Client: What surface does this nanobody cover on Methylobacterium protein TonB?

Target: MSSRLLTHGTVLLGLLLVPWPAQARTGVTPAVRNWLSALVTRIDAVDRTDRRGETRGAAGTVVVRVAIAPDGSVRQAEIESSSGSPGLDRRALRAVRGASPFKPPPAELLAETGVADLSVPVQFGP

Starting nanobody: EVQLVESGGGVVQPGGSLRLSCVASRITYPLFMMAWYRQTPGNQRDWLATIFESGRTFYADSVKGRFTVSRDNAKNTVYLQMNSLRPEDTALYYCRDLVLKYWGQGTLVTVSS

The two are predicted to dock like this:
């Protein structure tokens, strides 16, 4: 009983060694960093080409929660933190949605839920 | 796996200042997009500020001009300098990794006259 059970416990320790290479406890890898930089740049570019002037001159920051599918398409975009201005909030959502599709997210961002789930600040004005 | 630990909270008078720290451990790569949030009892966590790896910063209107977020990449640390504190700034303050979705445990700030 005791020695054989301890031997089986040793096998479980060996299994713990196997999962280590598969764990992404490493932070934001270079691939993820490059993808995120491109994402931010694309959102900014789409907003700069937005010809709707309804919020021109307005200032504020909106935090958008965005879910991005493996193919780079936006599955969901919603306001996480409102600017206090419905117009700026709509503009932020348009910029994020209009940037769809992004480049496919790196696999590291998909491992937990199957989507890249991000909270992205979008700033308008000074 | 990634761990975020906030510190620097305490009790201050209105008009006072505090500097919060958020130290990240168990990481191999630099932090990319880090944020500060705060929470009052019975409410959701409110976003306050974000800082990118590049140093680019974003602020909620309620704290713009009073709070400054900064980072020290060599120490895997993000800071929140809070000046001109008001009683409504009383809250539990959290740092968050916006990419990997990790939260810190929070540090309490009390502003009372």
């Amino acid at each position: 009983m005791s020695s054989r059970l301890l031997t089986h416990g040793t096998v479980l320790l060996g299994l713990l060694l196997v999962p280590w290479p598969a764990q992404a406890r490493t932070g934001v890898t270079p691939a993820v960093r490059n993808w995120l930089s491109a994402l931010v740049t694309r959102i900014d570019a789409v907003d700069r080409t937005d010809r709707r002037g309804e919020t021109r001159g307005a200032a504020g920051t909106v935090v958008v929660r965005v879910a991005i599918a493996p193919d780079g398409s936006v599955r969901q975009a919603e306001i996480e933190s409102s600017s206090g201005s419905p117009g700026l909030d709509r503009r932020a959502l348009r910029a994020v949605r209009g940037a769809s599709p992004f480049k496919p997210p790196p696999a590291e961002l998909l491992a937990e839920t199957g989507v890249a789930d991000l909270s992205v600040p979008v700033q308008f004005g000074p | 796996e990634v761990q975020l630990v906030e510190s620097g909270g305490g009790v201050v008078q209105p008009g006072g200042s505090l500097r919060l720290s958020c130290v990240a451990s168990r990481i191999t790569y630099p932090l990319f997009m880090m944020a500060w949030y705060r929470q009052t009892p019975g409410n959701q966590r409110d976003w306050l500020a974000t800082i990118f790896e590049s140093g680019r910063t974003f602020y909620a209107d309620s704290v713009k001009g009073r709070f400054t977020v900064s980072r020290d990449n060599a120490k895997n640390t993000v800071y929140l300098q809070m000046n001109s504190l008001r009683p409504e700034d009383t809250a539990l303050y959290y740092c968050r990794d916006l990419v990997l979705k990790y939260w810190g445990q929070g540090t309490l700030v009390t502003v009372s006259s």

Consultant: It covers a helical face, including TonB's V28, R33, L36 and V40, and neighboring strands carrying T61, E80 and D117 through P121. Numbering is sequential along each chain, with no antibody scheme. All structures and binding outcomes here are computed predictions, not measurements.

Client: The first step is I27R, in the binder's CDR1. What happens?

Consultant: Predicted binding is about unchanged. Isoleucine only grazes TonB's T26, and arginine finds no steady partner. Binder T28 and Y29 lose some contacts, apparently at little cost. We keep the starting design.

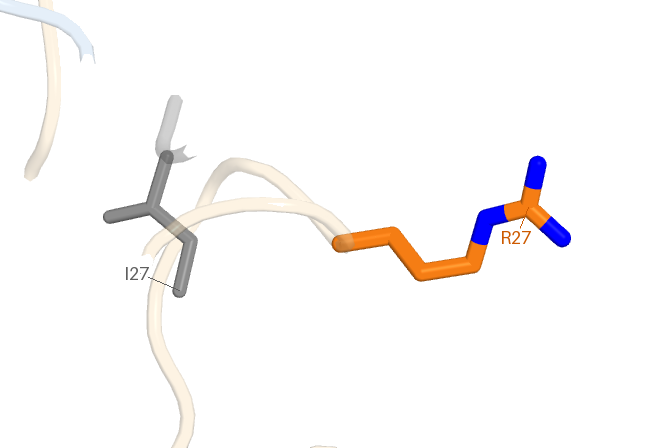
I27R, with the old binder overlaid on the new pose and no target residue near enough to draw; close-ups show old side chains gray, new ones orange and target residues blue. Here and below, any dashes link polar atoms that lie close in one sampled model; the text goes by what most predictions agree on, which may be fewer bonds.

Client: And T50F, in CDR2?

Consultant: It is predicted to bind about as tightly, so threonine stays. Both side chains rest against TonB's P121, and the larger ring adds no new partner, while binder F52 loses touch with target V40.

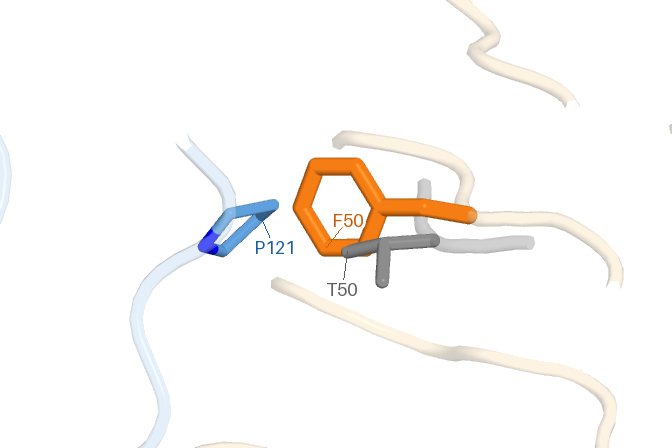
T50F beside target P121.

Client: What about F52E, in the same loop?

Consultant: The prediction hardly moves. Phenylalanine lies against TonB's nonpolar V40 and P121, whereas glutamate holds neither. Binder M33 now reaches P121, which may compensate. The substitution is dropped.

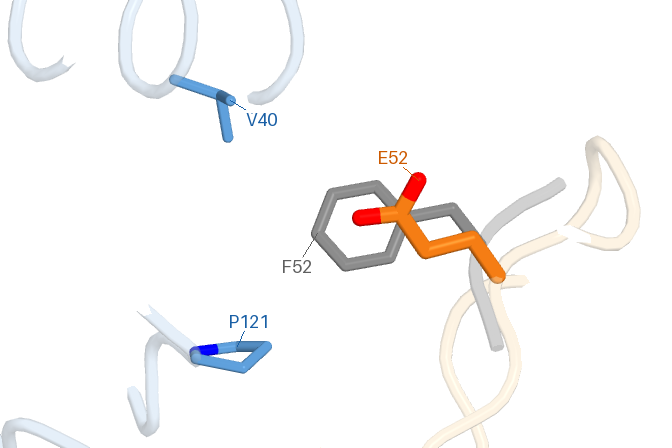
F52E with target V40 and P121.

Client: How does T57H fare?

Consultant: Modelled binding stays level. Threonine and histidine both merely brush TonB's Q123, so this CDR2 position seems peripheral. The start remains the running best.

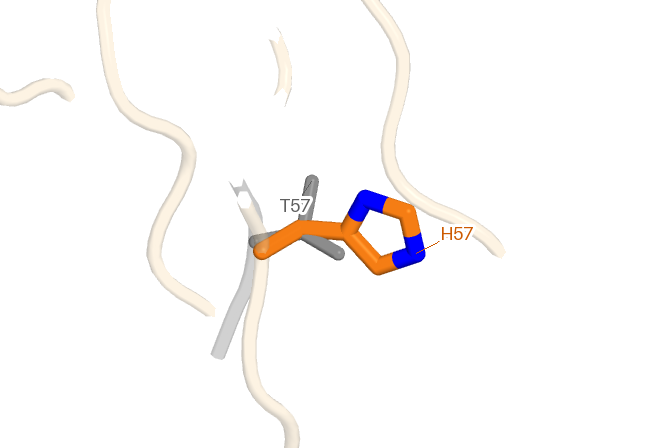
T57H, with no target residue near enough to draw.

Client: What does L98D do in CDR3?

Consultant: This variant is predicted to bind far more tightly and becomes the running best. Leucine skims TonB's D117, L118 and S119; aspartate skims only S119. Binder L100 also gains a backbone hydrogen bond with target R25. A small polar group may suit the strand's polar edge, but the contacts don't explain so large a gain.

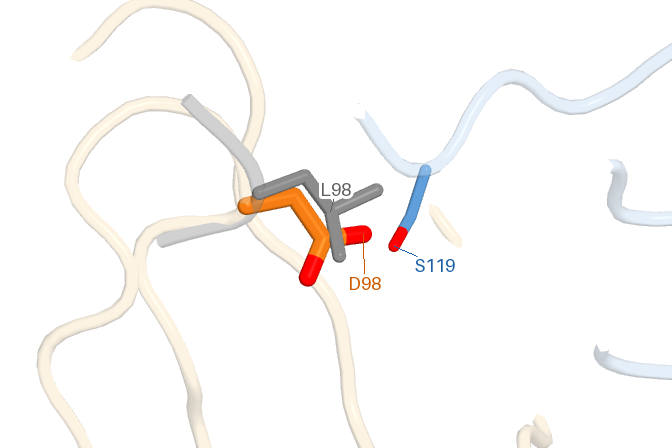
L98D beside target S119.

Client: On that background, L31M?

Consultant: No real change in binding is predicted. Neither side chain at this CDR1 position makes steady contact with TonB, so leucine stays.

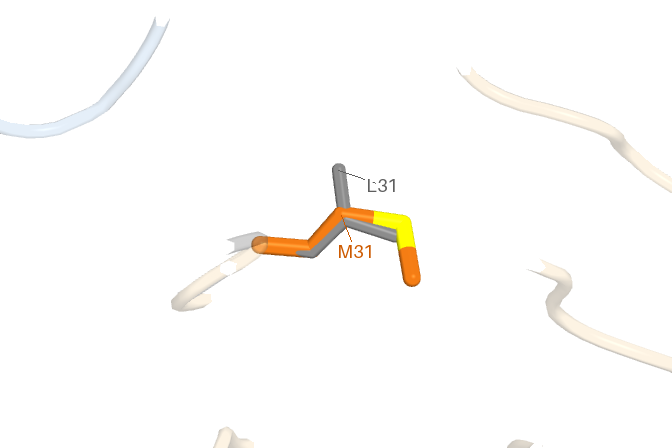
L31M, with no target residue near enough to draw.

Client: And Y102F, in CDR3?

Consultant: Expected binding is much the same. Removing the hydroxyl removes a hydrogen bond to TonB's R25, but the ring still leans on that arginine. The bond appears dispensable, though the running best retains tyrosine.

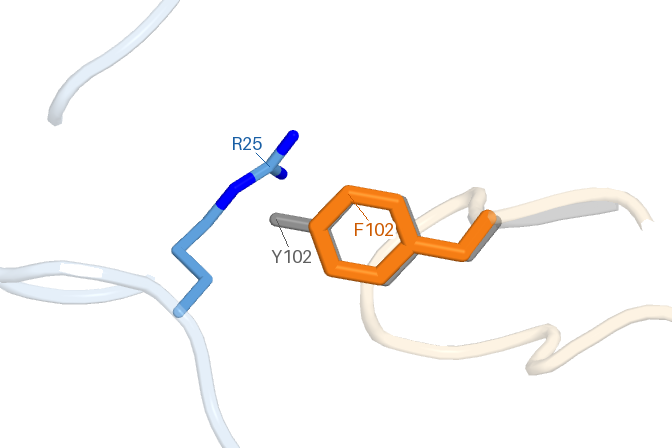
Y102F with target R25.

Client: What happens with D98Y?

Consultant: The model has it binding far more weakly, so aspartate stays. Tyrosine presses against TonB's S119 more than aspartate does, yet binder V2 loses its backbone bond with target R25, and binder W47 leaves target S81. With leucine also trailing aspartate, I infer that this spot prefers something small and polar, perhaps acidic.

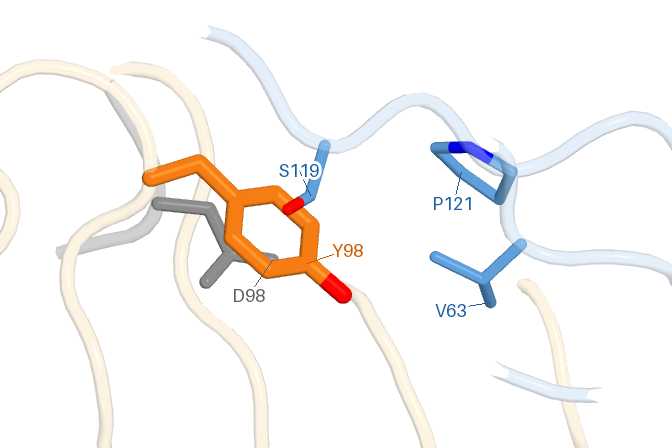
D98Y with target V63, S119 and P121.

Client: How about P30D, in CDR1?

Consultant: It is predicted to bind much more weakly and is discarded. Proline just grazes TonB's R33; aspartate forms a salt bridge with it and touches target V28. However, binder V2 and T28 lose backbone hydrogen bonds with target R25 and T26. Proline's rigidity may support a loop shape worth more than the new charge pair.

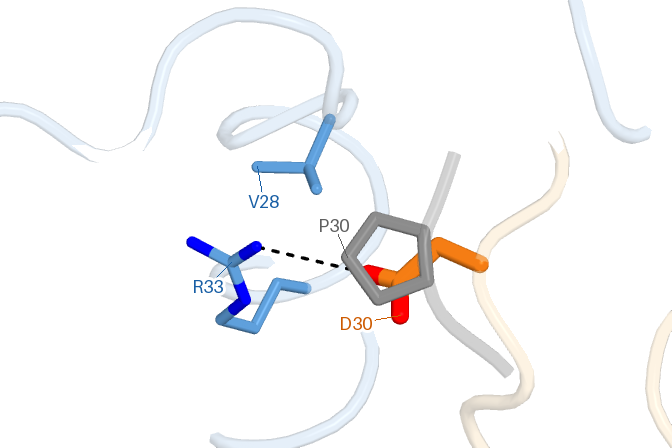
P30D with target V28 and R33, the old binder overlaid on the new pose.

Client: What comes of R96H, at the base of CDR3?

Consultant: Tighter binding is predicted, making this the running best. Arginine, which initially forms a salt bridge with TonB's E80, by now only brushes E80 and S119. Histidine has no steady target contact, but binder D98 gains hydrogen bonds to target S119, including its backbone, and touches L118. Removing the long positive side chain may free the aspartate to engage that strand.

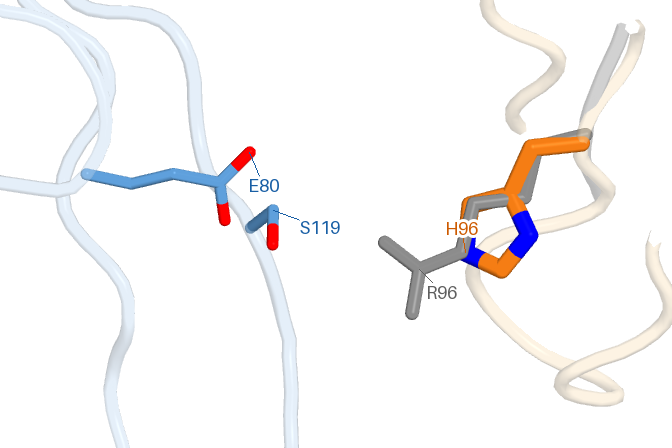
R96H with target E80 and S119.

Client: With both substitutions in place, what about V99M?

Consultant: That is predicted to bind far more weakly. This CDR3 valine sits against TonB's V28 and L36. Methionine keeps L36, reaches V120 and P121, and makes a backbone bond with S119, but the binder adopts a different pose. The longer side chain probably doesn't fit the original arrangement. Valine stays.

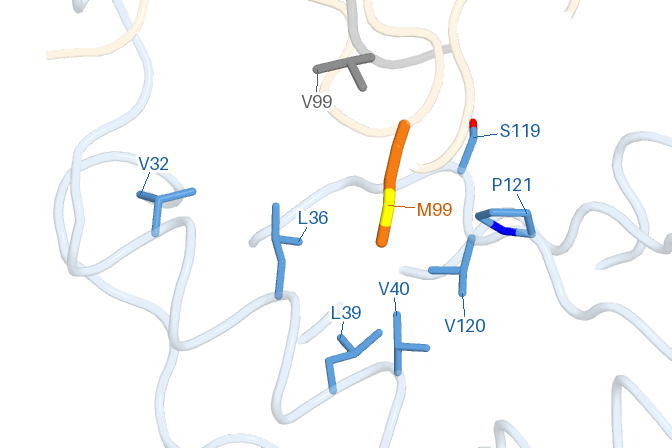
V99M with target V32, L36, L39, V40, S119, V120 and P121.

Client: And Y59G, in CDR2?

Consultant: Predicted binding holds steady. Tyrosine and glycine both make only glancing contact with TonB's T61, suggesting that the ring contributes little. The running best is unchanged.

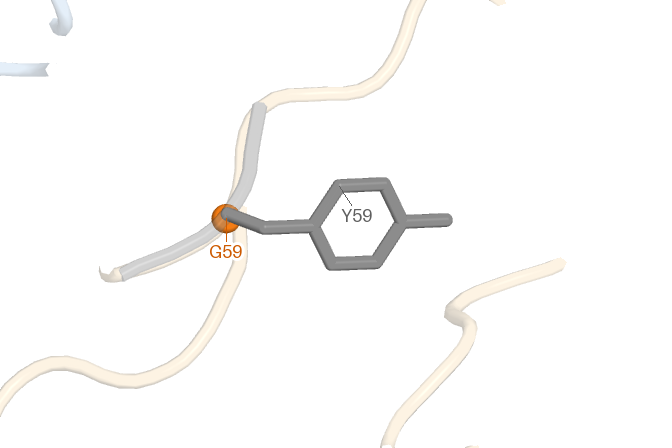
Y59G, with no target residue near enough to draw.

Client: What about Y59P at that position?

Consultant: It too is predicted to bind about equally. Proline brushes TonB's Q123 as well as T61, and binder D61 gains a hydrogen bond to the backbone of target T61, without evident benefit. The position seems tolerant, and we keep tyrosine.

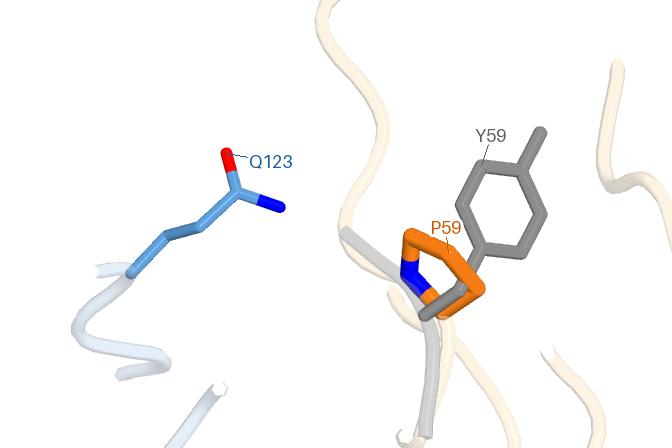
Y59P near target Q123.

Client: How does L100R, in CDR3, compare?

Consultant: It is predicted to bind more tightly and takes over as the running best. Leucine lies against TonB's G27, while arginine has no steady partner. The pose shifts: binder P30 and F32 gain contact with target T29, and F32 also with V32, as contacts with target T26 and G27 fall away. The gain plausibly comes from this reseating on the helix.

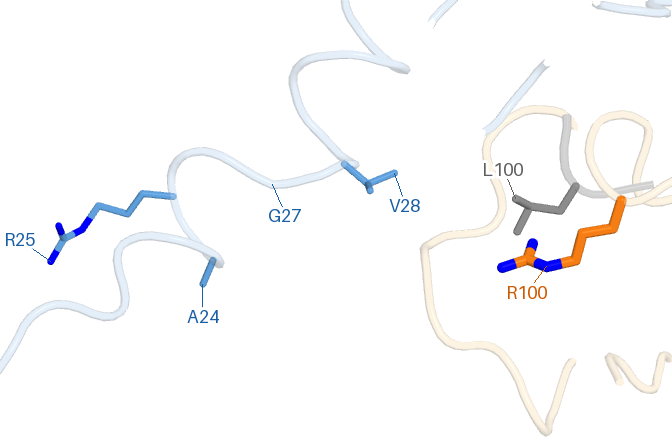
L100R with target A24, R25, G27 and V28.

Client: From there, Y29F in CDR1?

Consultant: The computed binding is similar, so tyrosine stays. It rests on TonB's V28, whereas phenylalanine only skims E108. Binder F32 also loses V28, and the contacts don't show why these losses cost so little.

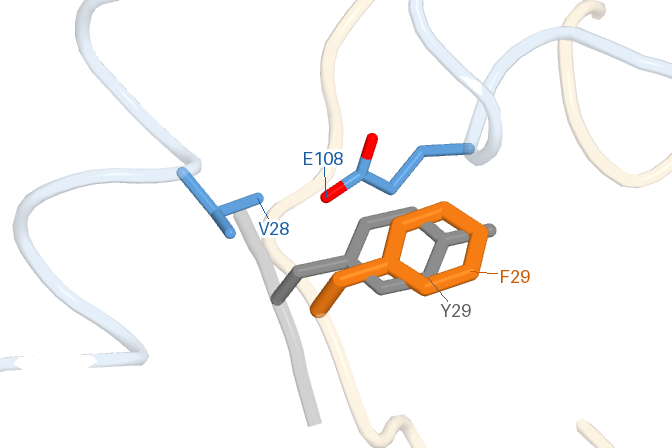
Y29F with target V28 and E108.

Client: And R56K, in CDR2?

Consultant: Binding is predicted to be essentially unaltered. Arginine is at the fringe of TonB's V40, and lysine keeps the charge without any steady contact. This substitution isn't carried forward.

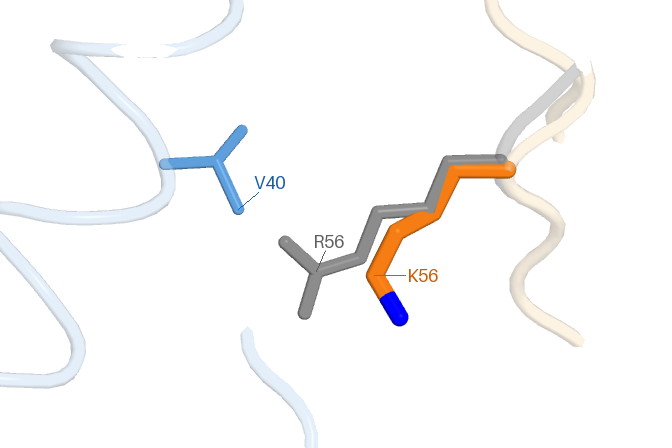
R56K near target V40.

Client: What does E53R do in that loop?

Consultant: Far weaker binding is predicted, and the model cannot place the binder reliably. Glutamate forms a salt bridge with TonB's R33. Arginine would put like charges together, a likely cause, though the uncertain pose cannot confirm it. Glutamate stays.

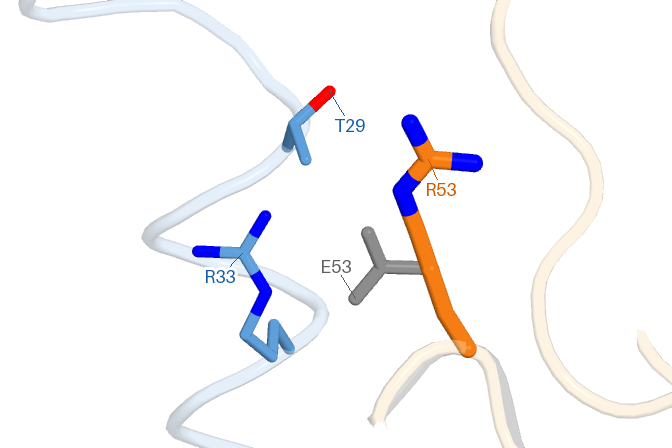
E53R with target T29 and R33, the variant overlaid on the earlier design's pose.

Client: Which design comes out best overall?

Consultant: The one carrying R96H/L98D/L100R. It is predicted to bind far more tightly than the start, with a confidently modelled interface.

Final nanobody: EVQLVESGGGVVQPGGSLRLSCVASRITYPLFMMAWYRQTPGNQRDWLATIFESGRTFYADSVKGRFTVSRDNAKNTVYLQMNSLRPEDTALYYCHDDVRKYWGQGTLVTVSS

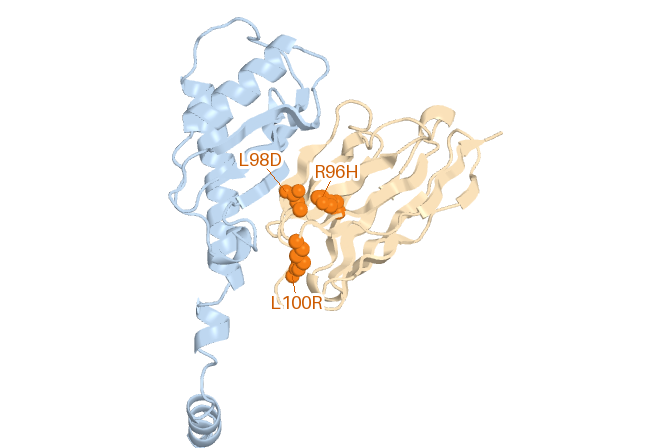
The final complex, target pale blue and binder pale orange, with side chains that differ from the start as orange spheres.

Client: So what does this target want from a binder?

Consultant: The predictions favor a small polar residue, here aspartate, at binder position 98, hydrogen bonding to TonB's S119. They prefer histidine to arginine at 96 and arginine to leucine at 100, both apparently acting indirectly. Binder E53 supplies a negative charge opposite target R33, P30 a rigid turn, and V99 a compact nonpolar group, finally against target L109.

Aromatics cover much of the rest: binder F32 meets target V28, T29 and V32, while binder W47, F52 and F58 surround target P121, although F52 tolerates glutamate. Binder Y37 and K101 hydrogen bond to target E80 and the D117 backbone, respectively. These last two, like F32, W47 and F58, are untested by substitution.

The predictions argue against bulk at binder 98, a longer side chain at 99, positive charge at 53, and trading the proline at 30 for a salt bridge. An added contact is no guarantee of improvement when the surrounding ones are disturbed.